The target, an endonuclease VII domain-containing protein from Actinomycetes: MRRKTSEKPSGTSTVGLKRMGARGCRDCGAESKRPAPHPGPRCASHHREVVRERKLRAHGQRVEATYSITSEQYWALYQAQNGRCAICQRSTGASRKLSVDHDHKCCPGPTSCGKCVRCLACRPCNDMLGRMRDDVDSFRRAIRVLIDHPAQSVLNSLDIQEG

The starting design, a 69-residue minibinder: QTEEERLEKSFQRHIEMAEEDKDPKRVARKARVLLAEARKYYDRGEYKDVAEKFMPKFEEILRKAEAAQ

Backbone model:
Amino acid sequence: MRRKTSEKPSGTSTVGLKRMGARGCRDCGAESKRPAPHPGPRCASHHREVVRERKLRAHGQRVEATYSITSEQYWALYQAQNGRCAICQRSTGASRKLSVDHDHKCCPGPTSCGKCVRCLACRPCNDMLGRMRDDVDSFRRAIRVLIDHPAQSVLNSLDIQEG
Amino acid sequence: QTEEERLEKSFQRHIEMAEEDKDPKRVARKARVLLAEARKYYDRGEYKDVAEKFMPKFEEILRKAEAAQ
């Protein structure tokens, strides 16, 4: 009888020998026979889930170590921002999770005590805050540019002189 | 209040948080981040007094936390 498609448990002694061959996925239910591809103990679907869970845990540990907020707090912020960058409200963090932004007047440098966390932001928006040096007056001036078009006052004055 | 004074207060606050935290793995992870930050300042010649004062404190916290695991 040929054993081509699956390994069966040995009915013989296991002293000094390790069982060889394919095992079923450890995370599938008892009635599932999906194989665990080598070298892992799980089917492809459950392996991907374990990898995803490990990455999420590692992310939470980094966030906690750097910004002193828990992973639960991070995702609560994410939900409060409707799953989007607080500034552009376009980025969801699908390819790169949203960065934790904090007030550098409280905690200079890259780490935060947790009480100065301001929001979650995508990298481009976080970089924009840095380019403007977190300066509120710079942002107020930018808003006035978008609303008032200050060049038009000057340009209109030159048109009158040409007339 | 100078940026160096703010950094000193921030580092001191993190030490106090580490002393209150009962999870040695979490303490070790945070200490590694803080030590890396302080070492970067030391290597760049930034905030020298604070870096020299706090690097050994973060090293001690890390050593104790790793031993407690």

The site had two parts: a helical patch around the target's Gln61, Glu64 and Ala65, with Ser68 just beyond it, and a loop rich in cysteine and proline running from Lys105 to Cys113. The binder's first helix lay along that loop. Its second helix spanned the helical patch and reached the loop at Pro110 and Thr111. Every structure and outcome described here was computed, and none was measured in an experiment.

Each round changed the baseline, meaning the best design up to that point. The first tried Arg29→Gln in the binder's second helix, and the variant was predicted to engage the target less tightly than the baseline did. Arg29 had rested against the target's Gln61. With glutamine there, the binder could not be placed reliably on the target. The length or charge of arginine may have mattered at this edge of the site.

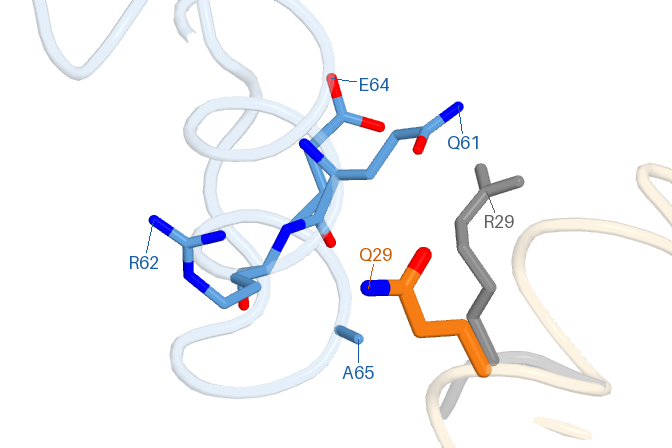
Arg29→Gln near the target's Gln61, Arg62, Glu64 and Ala65, with the old side chain in gray, the new one in orange and target residues in blue. These views use one predicted model apiece and draw its polar contacts as dashes; the discussion ignores those that don't recur across predictions.

Relative to the baseline, Arg13→His in the first helix made for a much poorer predicted binder. Arg13 had donated a hydrogen bond to the backbone of the target's Cys106, and the variant had no dependable docked position. Histidine is shorter, stiffer and usually neutral, so it probably could not reach the backbone in the same way.

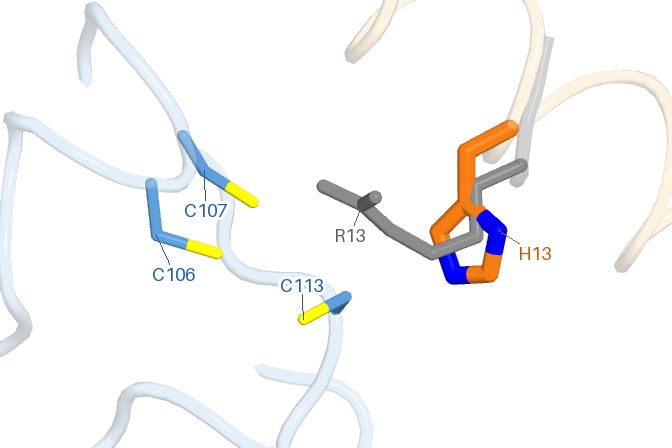
Arg13→His beside the target's Cys106, Cys107 and Cys113.

When Glu20→Asn was applied to the first helix, predicted binding went up. Neither side chain made lasting contact with the target, and elsewhere the binder's Lys30 stopped packing against the target's Ala65. The change removed a negative charge, but the contacts did not explain the gain. Asn20 was carried forward.

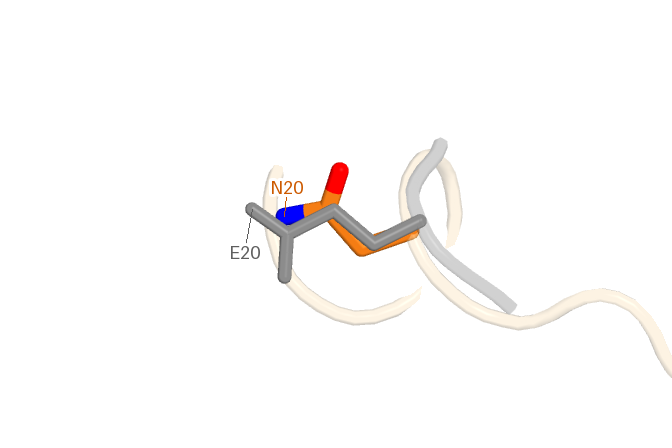
Glu20→Asn, with no target residue close enough to be drawn.

The next round paired Arg26→Lys with Leu34→Met, both in the second helix, and the modelled complex bound more tightly than the baseline. Lys26 preserved the packing and salt bridge that arginine had made with the target's Glu64. Met34 lay against the target's Thr111, as leucine had, though its unbranched, flexible chain may have fitted more easily. Elsewhere, the binder's Met17 picked up the target's Ser68, while its His14 lost touch with Cys113. This round could not divide the credit, and both changes entered the baseline.

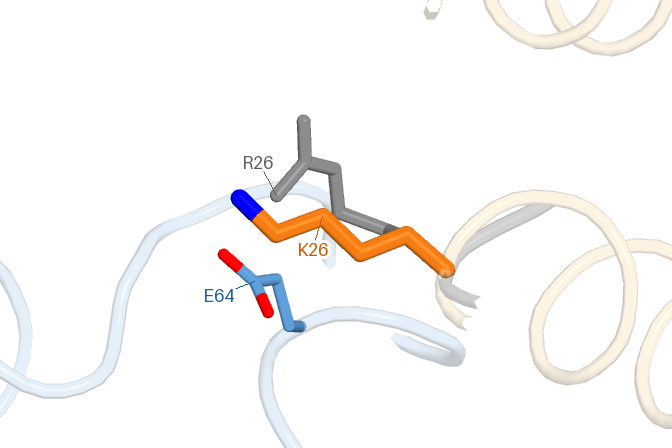
Arg26→Lys next to the target's Glu64.

The sequence containing Val33→Phe and Met34→Ala was predicted to bind far more loosely. In the baseline, Val33 sat against the target's Ala65 and Met34 against Thr111; the variant yielded no trustworthy arrangement of the complex. A phenyl ring may have crowded the space beside Ala65, and alanine may have been too short to reach Thr111. Either or both could have been responsible.

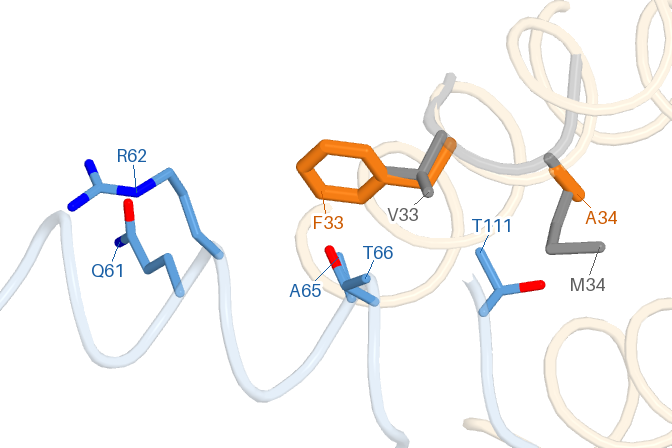
Val33→Phe and Met34→Ala laid onto the earlier design's pose, near the target's Gln61, Arg62, Ala65, Thr66 and Thr111.

The model estimated that Glu3→Ala in the first helix, together with Lys30→Arg in the second, sharply diminished binding. Glu3 had leaned on the target's Pro108, which alanine only grazed. Arg30 retained lysine's hydrogen bond to the target's Ser68, but the binder's Asp21 now sat near the target's Glu64, bringing negative charges together. Both the thinner packing and the repulsion were plausible costs.

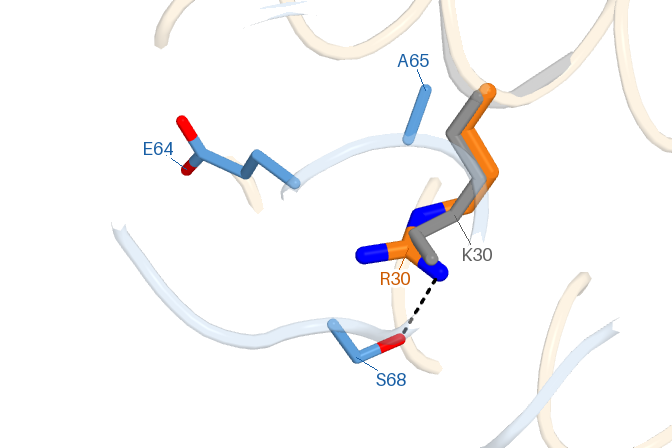
Lys30→Arg among the target's Glu64, Ala65 and Ser68.

The binder bearing Arg29→Gln and Glu37→Val, both in the second helix, was predicted to hold the target much less tightly than the baseline did. Gln29 lay against the target's Ala65 instead of Gln61. Val37 still touched the target's Pro110 but had no polar group to continue glutamate's hydrogen bond to Thr111. The binder's Lys30 gained a hydrogen bond to the Ala65 backbone, while the first helix loosened from the loop: its Arg6, Ser10 and His14 came away from the target's Lys105, Cys107 and Ser112, respectively. The missing bond to Thr111 may have contributed, but Arg29→Gln had already been unfavorable alone, so the loss could not be assigned to valine.

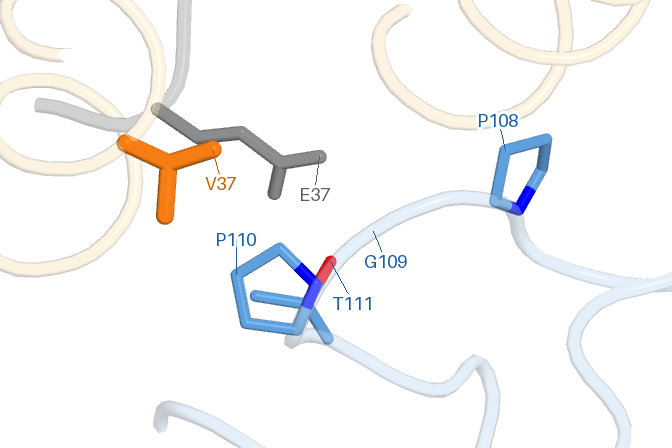
Glu37→Val beside the target's Pro108, Gly109, Pro110 and Thr111.

Compared with the baseline, Ser10→Thr in the first helix gave a far weaker predicted binder. Ser10 had nestled against the target's Cys107, and with threonine the binding position became uncertain. Threonine keeps the hydroxyl and adds only a methyl group, which suggested that there was little room here. Its branching close to the backbone also suits a helix less well.

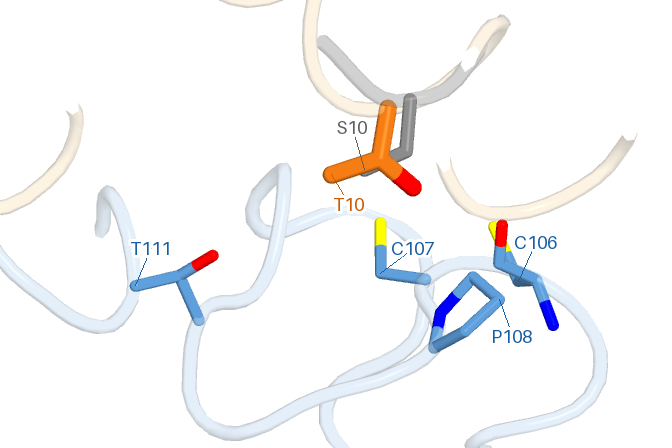
Ser10→Thr laid onto the earlier design's pose, near the target's Cys106, Cys107, Pro108 and Thr111.

With Met17→Ile in the first helix, predicted binding rose. Methionine had touched the target's Ser68 and Cys113, whereas isoleucine touched only Cys113. Meanwhile the binder's Lys30 gained a hydrogen bond to the backbone of the target's Ala65. A compact hydrophobic side chain may have covered the cysteine adequately while leaving Lys30 more room to settle near Ser68. Ile17 joined the baseline.

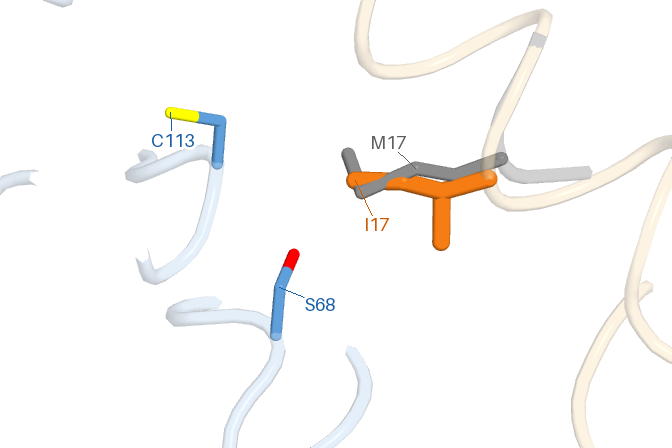
Met17→Ile near the target's Ser68 and Cys113.

Lys30→Arg was then tried alone, and the modelled complex bound much less tightly than the baseline. Lysine had hydrogen-bonded to the target's Ser68 and the Ala65 backbone. Arginine kept Ser68 but moved its backbone bond to Glu64. The binder's Asp21 again approached Glu64, its His14 left the target's Thr111 and Ser112, and its Glu37 lost the hydrogen bond to Thr111. A regained salt bridge between the binder's Lys26 and Glu64 did not compensate. The broader head of arginine seemed to shift the binder and disturb its hold on the loop. This change could therefore have accounted for much of the earlier loss alongside Glu3→Ala.

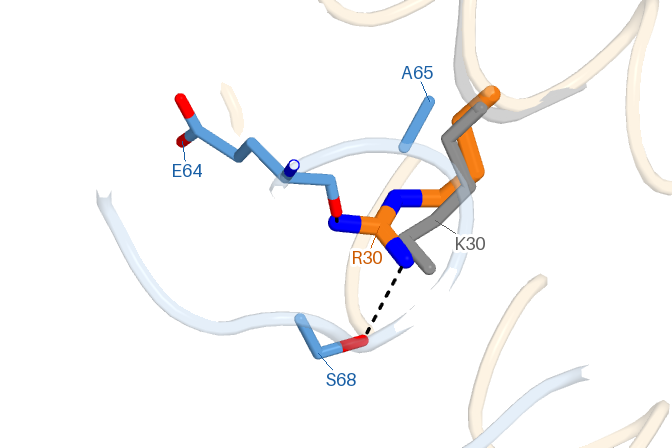
Lys30→Arg with the target's Glu64, Ala65 and Ser68.

The sequence containing Arg32→Lys was predicted to bind with about the same tightness, and the baseline stayed as it was. Although this position lay in the second helix beside Val33, neither side chain engaged the target consistently, and the positive charge was conserved.

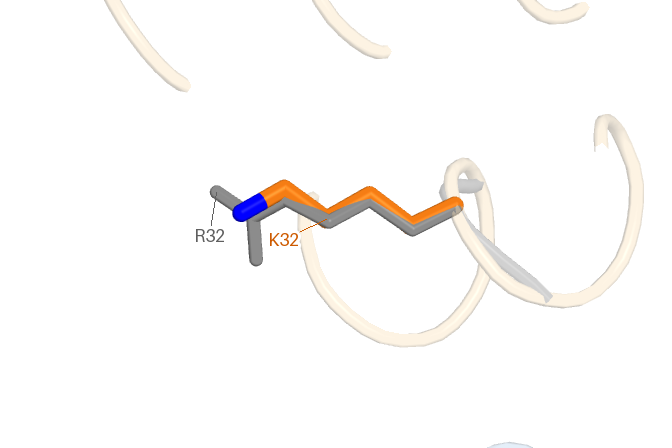
Arg32→Lys, with no target residue within drawing distance.

By the model's estimate, Lys25→Arg made no appreciable difference to binding, and it was not kept. This residue near the start of the second helix had no persistent target partner in either form. The same exchange that had been costly at position 30 appeared harmless away from the interface.

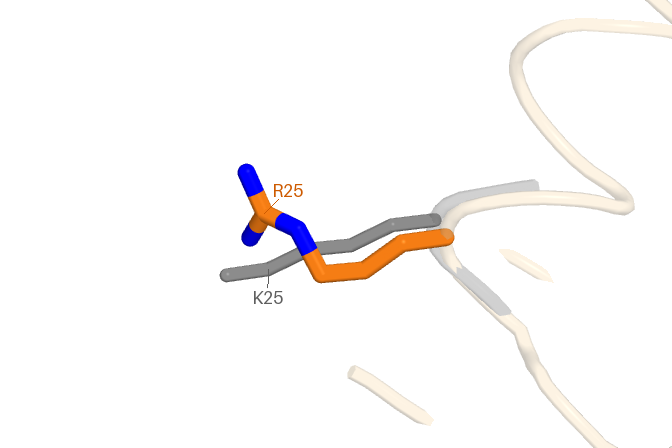
Lys25→Arg, with no target residue near enough to show.

The binder bearing Arg63→Ala was expected to engage the target about as tightly as the baseline did, so Arg63 stayed. The position belonged to the third helix and made no stable target contact before or after, which probably explained why losing a long, charged side chain mattered so little.

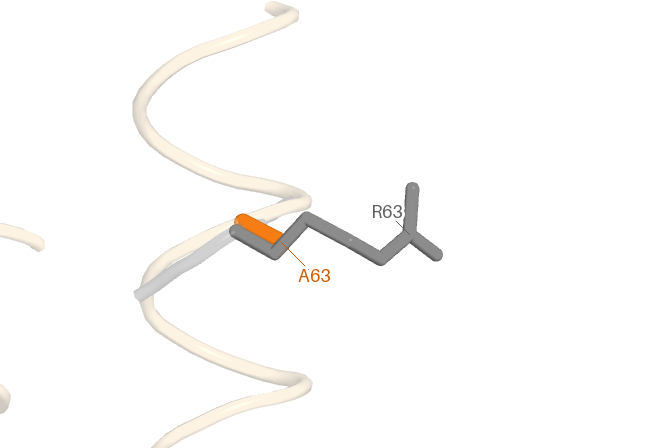
Arg63→Ala, with no target residue close enough to appear.

Relative to the baseline, Lys30→Gln produced a poorer predicted binder. Glutamine merely brushed the target's Ala65 and formed neither of lysine's hydrogen bonds. The binder's His14 gained a hydrogen bond to the backbone of the target's Ser112 and a contact with Cys113, but these were not enough. Taken with the arginine result, this suggested that neither polarity nor positive charge alone sufficed, and that the site suited lysine's reach and small charged tip.

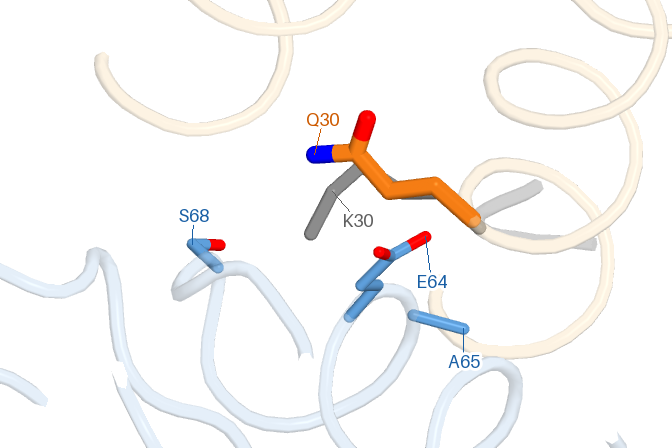
Lys30→Gln near the target's Glu64, Ala65 and Ser68.

When Lys26→Arg restored the starting residue, predicted binding stayed roughly flat, and lysine was retained. In this baseline, either side chain only skimmed the target's Glu64. That indifference hinted that Leu34→Met had supplied the gain in the earlier pair, although the baseline had since acquired Ile17 and methionine was never tested alone.

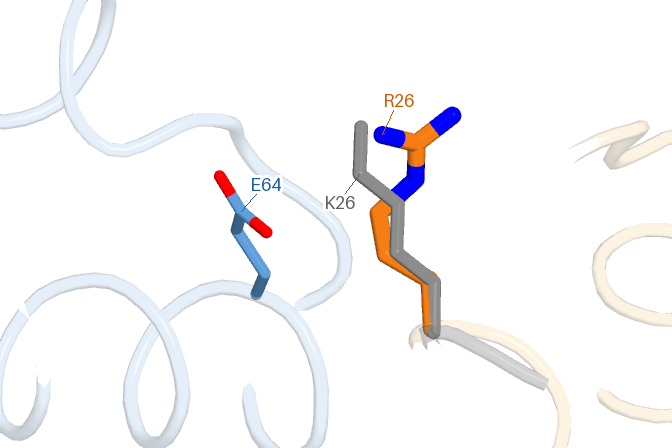
Lys26→Arg beside the target's Glu64.

The complex carrying Arg13→Gln and Arg29→Glu was predicted to bind far less tightly than the baseline. Arg13 had hydrogen-bonded to the backbone of the target's Cys106 and lain against Cys113, while Arg29 had met Gln61. No convincing docked structure emerged for the variant. It shortened both side chains, removed one positive charge and reversed another, possibly leaving Glu29 repelled by the target's Glu64. The separate effects were unknown, but the result agreed with the earlier single changes at both positions.

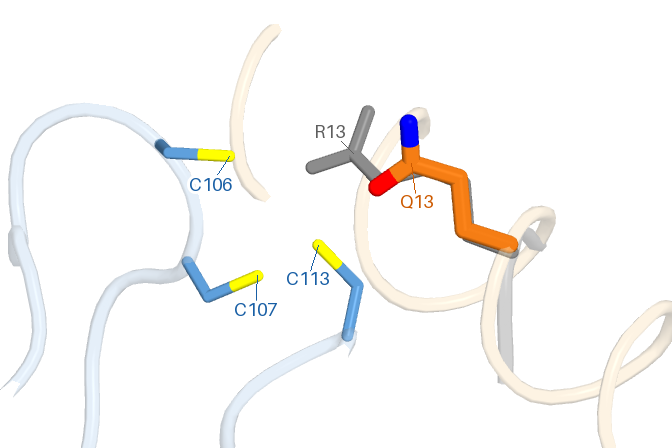
Arg13→Gln near the target's Cys106, Cys107 and Cys113.

The sequence containing Glu3→Lys bound with essentially unchanged tightness in the model, and Glu3 was kept. Lysine leaned on the target's Pro108 just as glutamate had, and the binder's His14 added a hydrogen bond to the target's Thr111 with no evident benefit. Tolerance of a charge reversal suggested that the proline met the hydrocarbon stem the two side chains share.

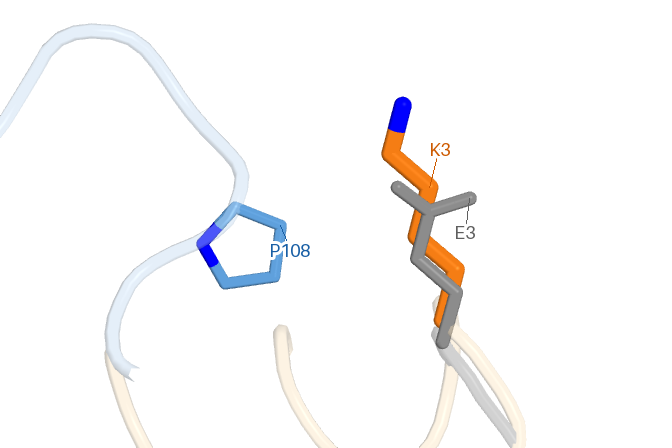
Glu3→Lys beside the target's Pro108.

The model estimated that Lys26→Arg combined with Glu59→Arg left binding about the same, and neither change was adopted. Position 26 again made only glancing contact with the target's Glu64, and position 59, in the third helix, had no regular target partner with either charge. The binder's Val33 lost its contact with the target's Ala65 without a clear penalty.

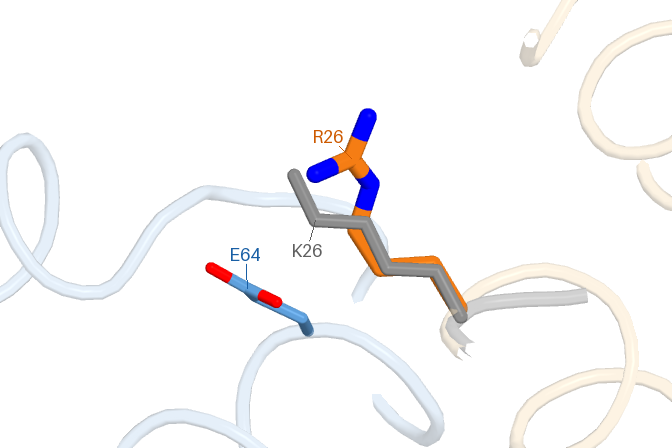
Lys26→Arg with the target's Glu64.

The best design overall was the baseline established by Met17→Ile, which also carried Glu20→Asn, Arg26→Lys and Leu34→Met. It was predicted to bind far better than the starting design, and its interface was modelled with confidence.

Its sequence: QTEEERLEKSFQRHIEIAENDKDPKKVARKARVMLAEARKYYDRGEYKDVAEKFMPKFEEILRKAEAAQ

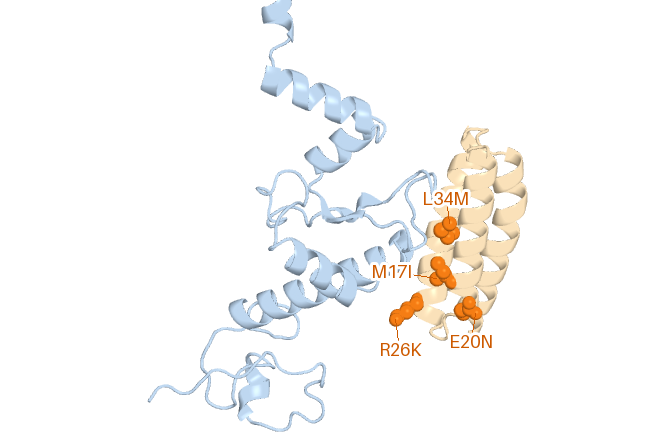
The whole final complex, with the target in pale blue, the binder in pale orange and the side chains that differ from the start as orange spheres.

Against this target, the predictions favored a binder that held the loop and the helical patch together. On the first helix, that meant a small serine at position 10 against the target's Cys107, an arginine at 13 reaching the Cys106 backbone, and a compact hydrophobic isoleucine at 17 against Cys113. The binder's Glu3, Arg6 and Leu7 covered the target's Pro108, with Arg6 also meeting Lys105, and His14 lay against Thr111 and Ser112. Asparagine was preferred to glutamate at 20, for reasons that remained unclear.

On the second helix, the predictions favored arginine at 29 against the target's Gln61 and lysine at 30 bonding to Ser68 and the Ala65 backbone. With less certainty, because they were changed only in pairs, they supported valine at 33 beside Ala65, methionine at 34 against Thr111, and glutamate at 37 touching Pro110 and bonding to Thr111. The changes tried at binder positions 25, 26, 32, 59 and 63 left predicted binding much the same when made alone or with one another, as did a charge reversal at 3. The things to avoid were added bulk at 10, shorter replacements for Arg13 or Arg29, arginine or glutamine at 30, a large ring at 33 paired with a short side chain at 34, and probably any shift that brought the binder's Asp21 toward the target's Glu64.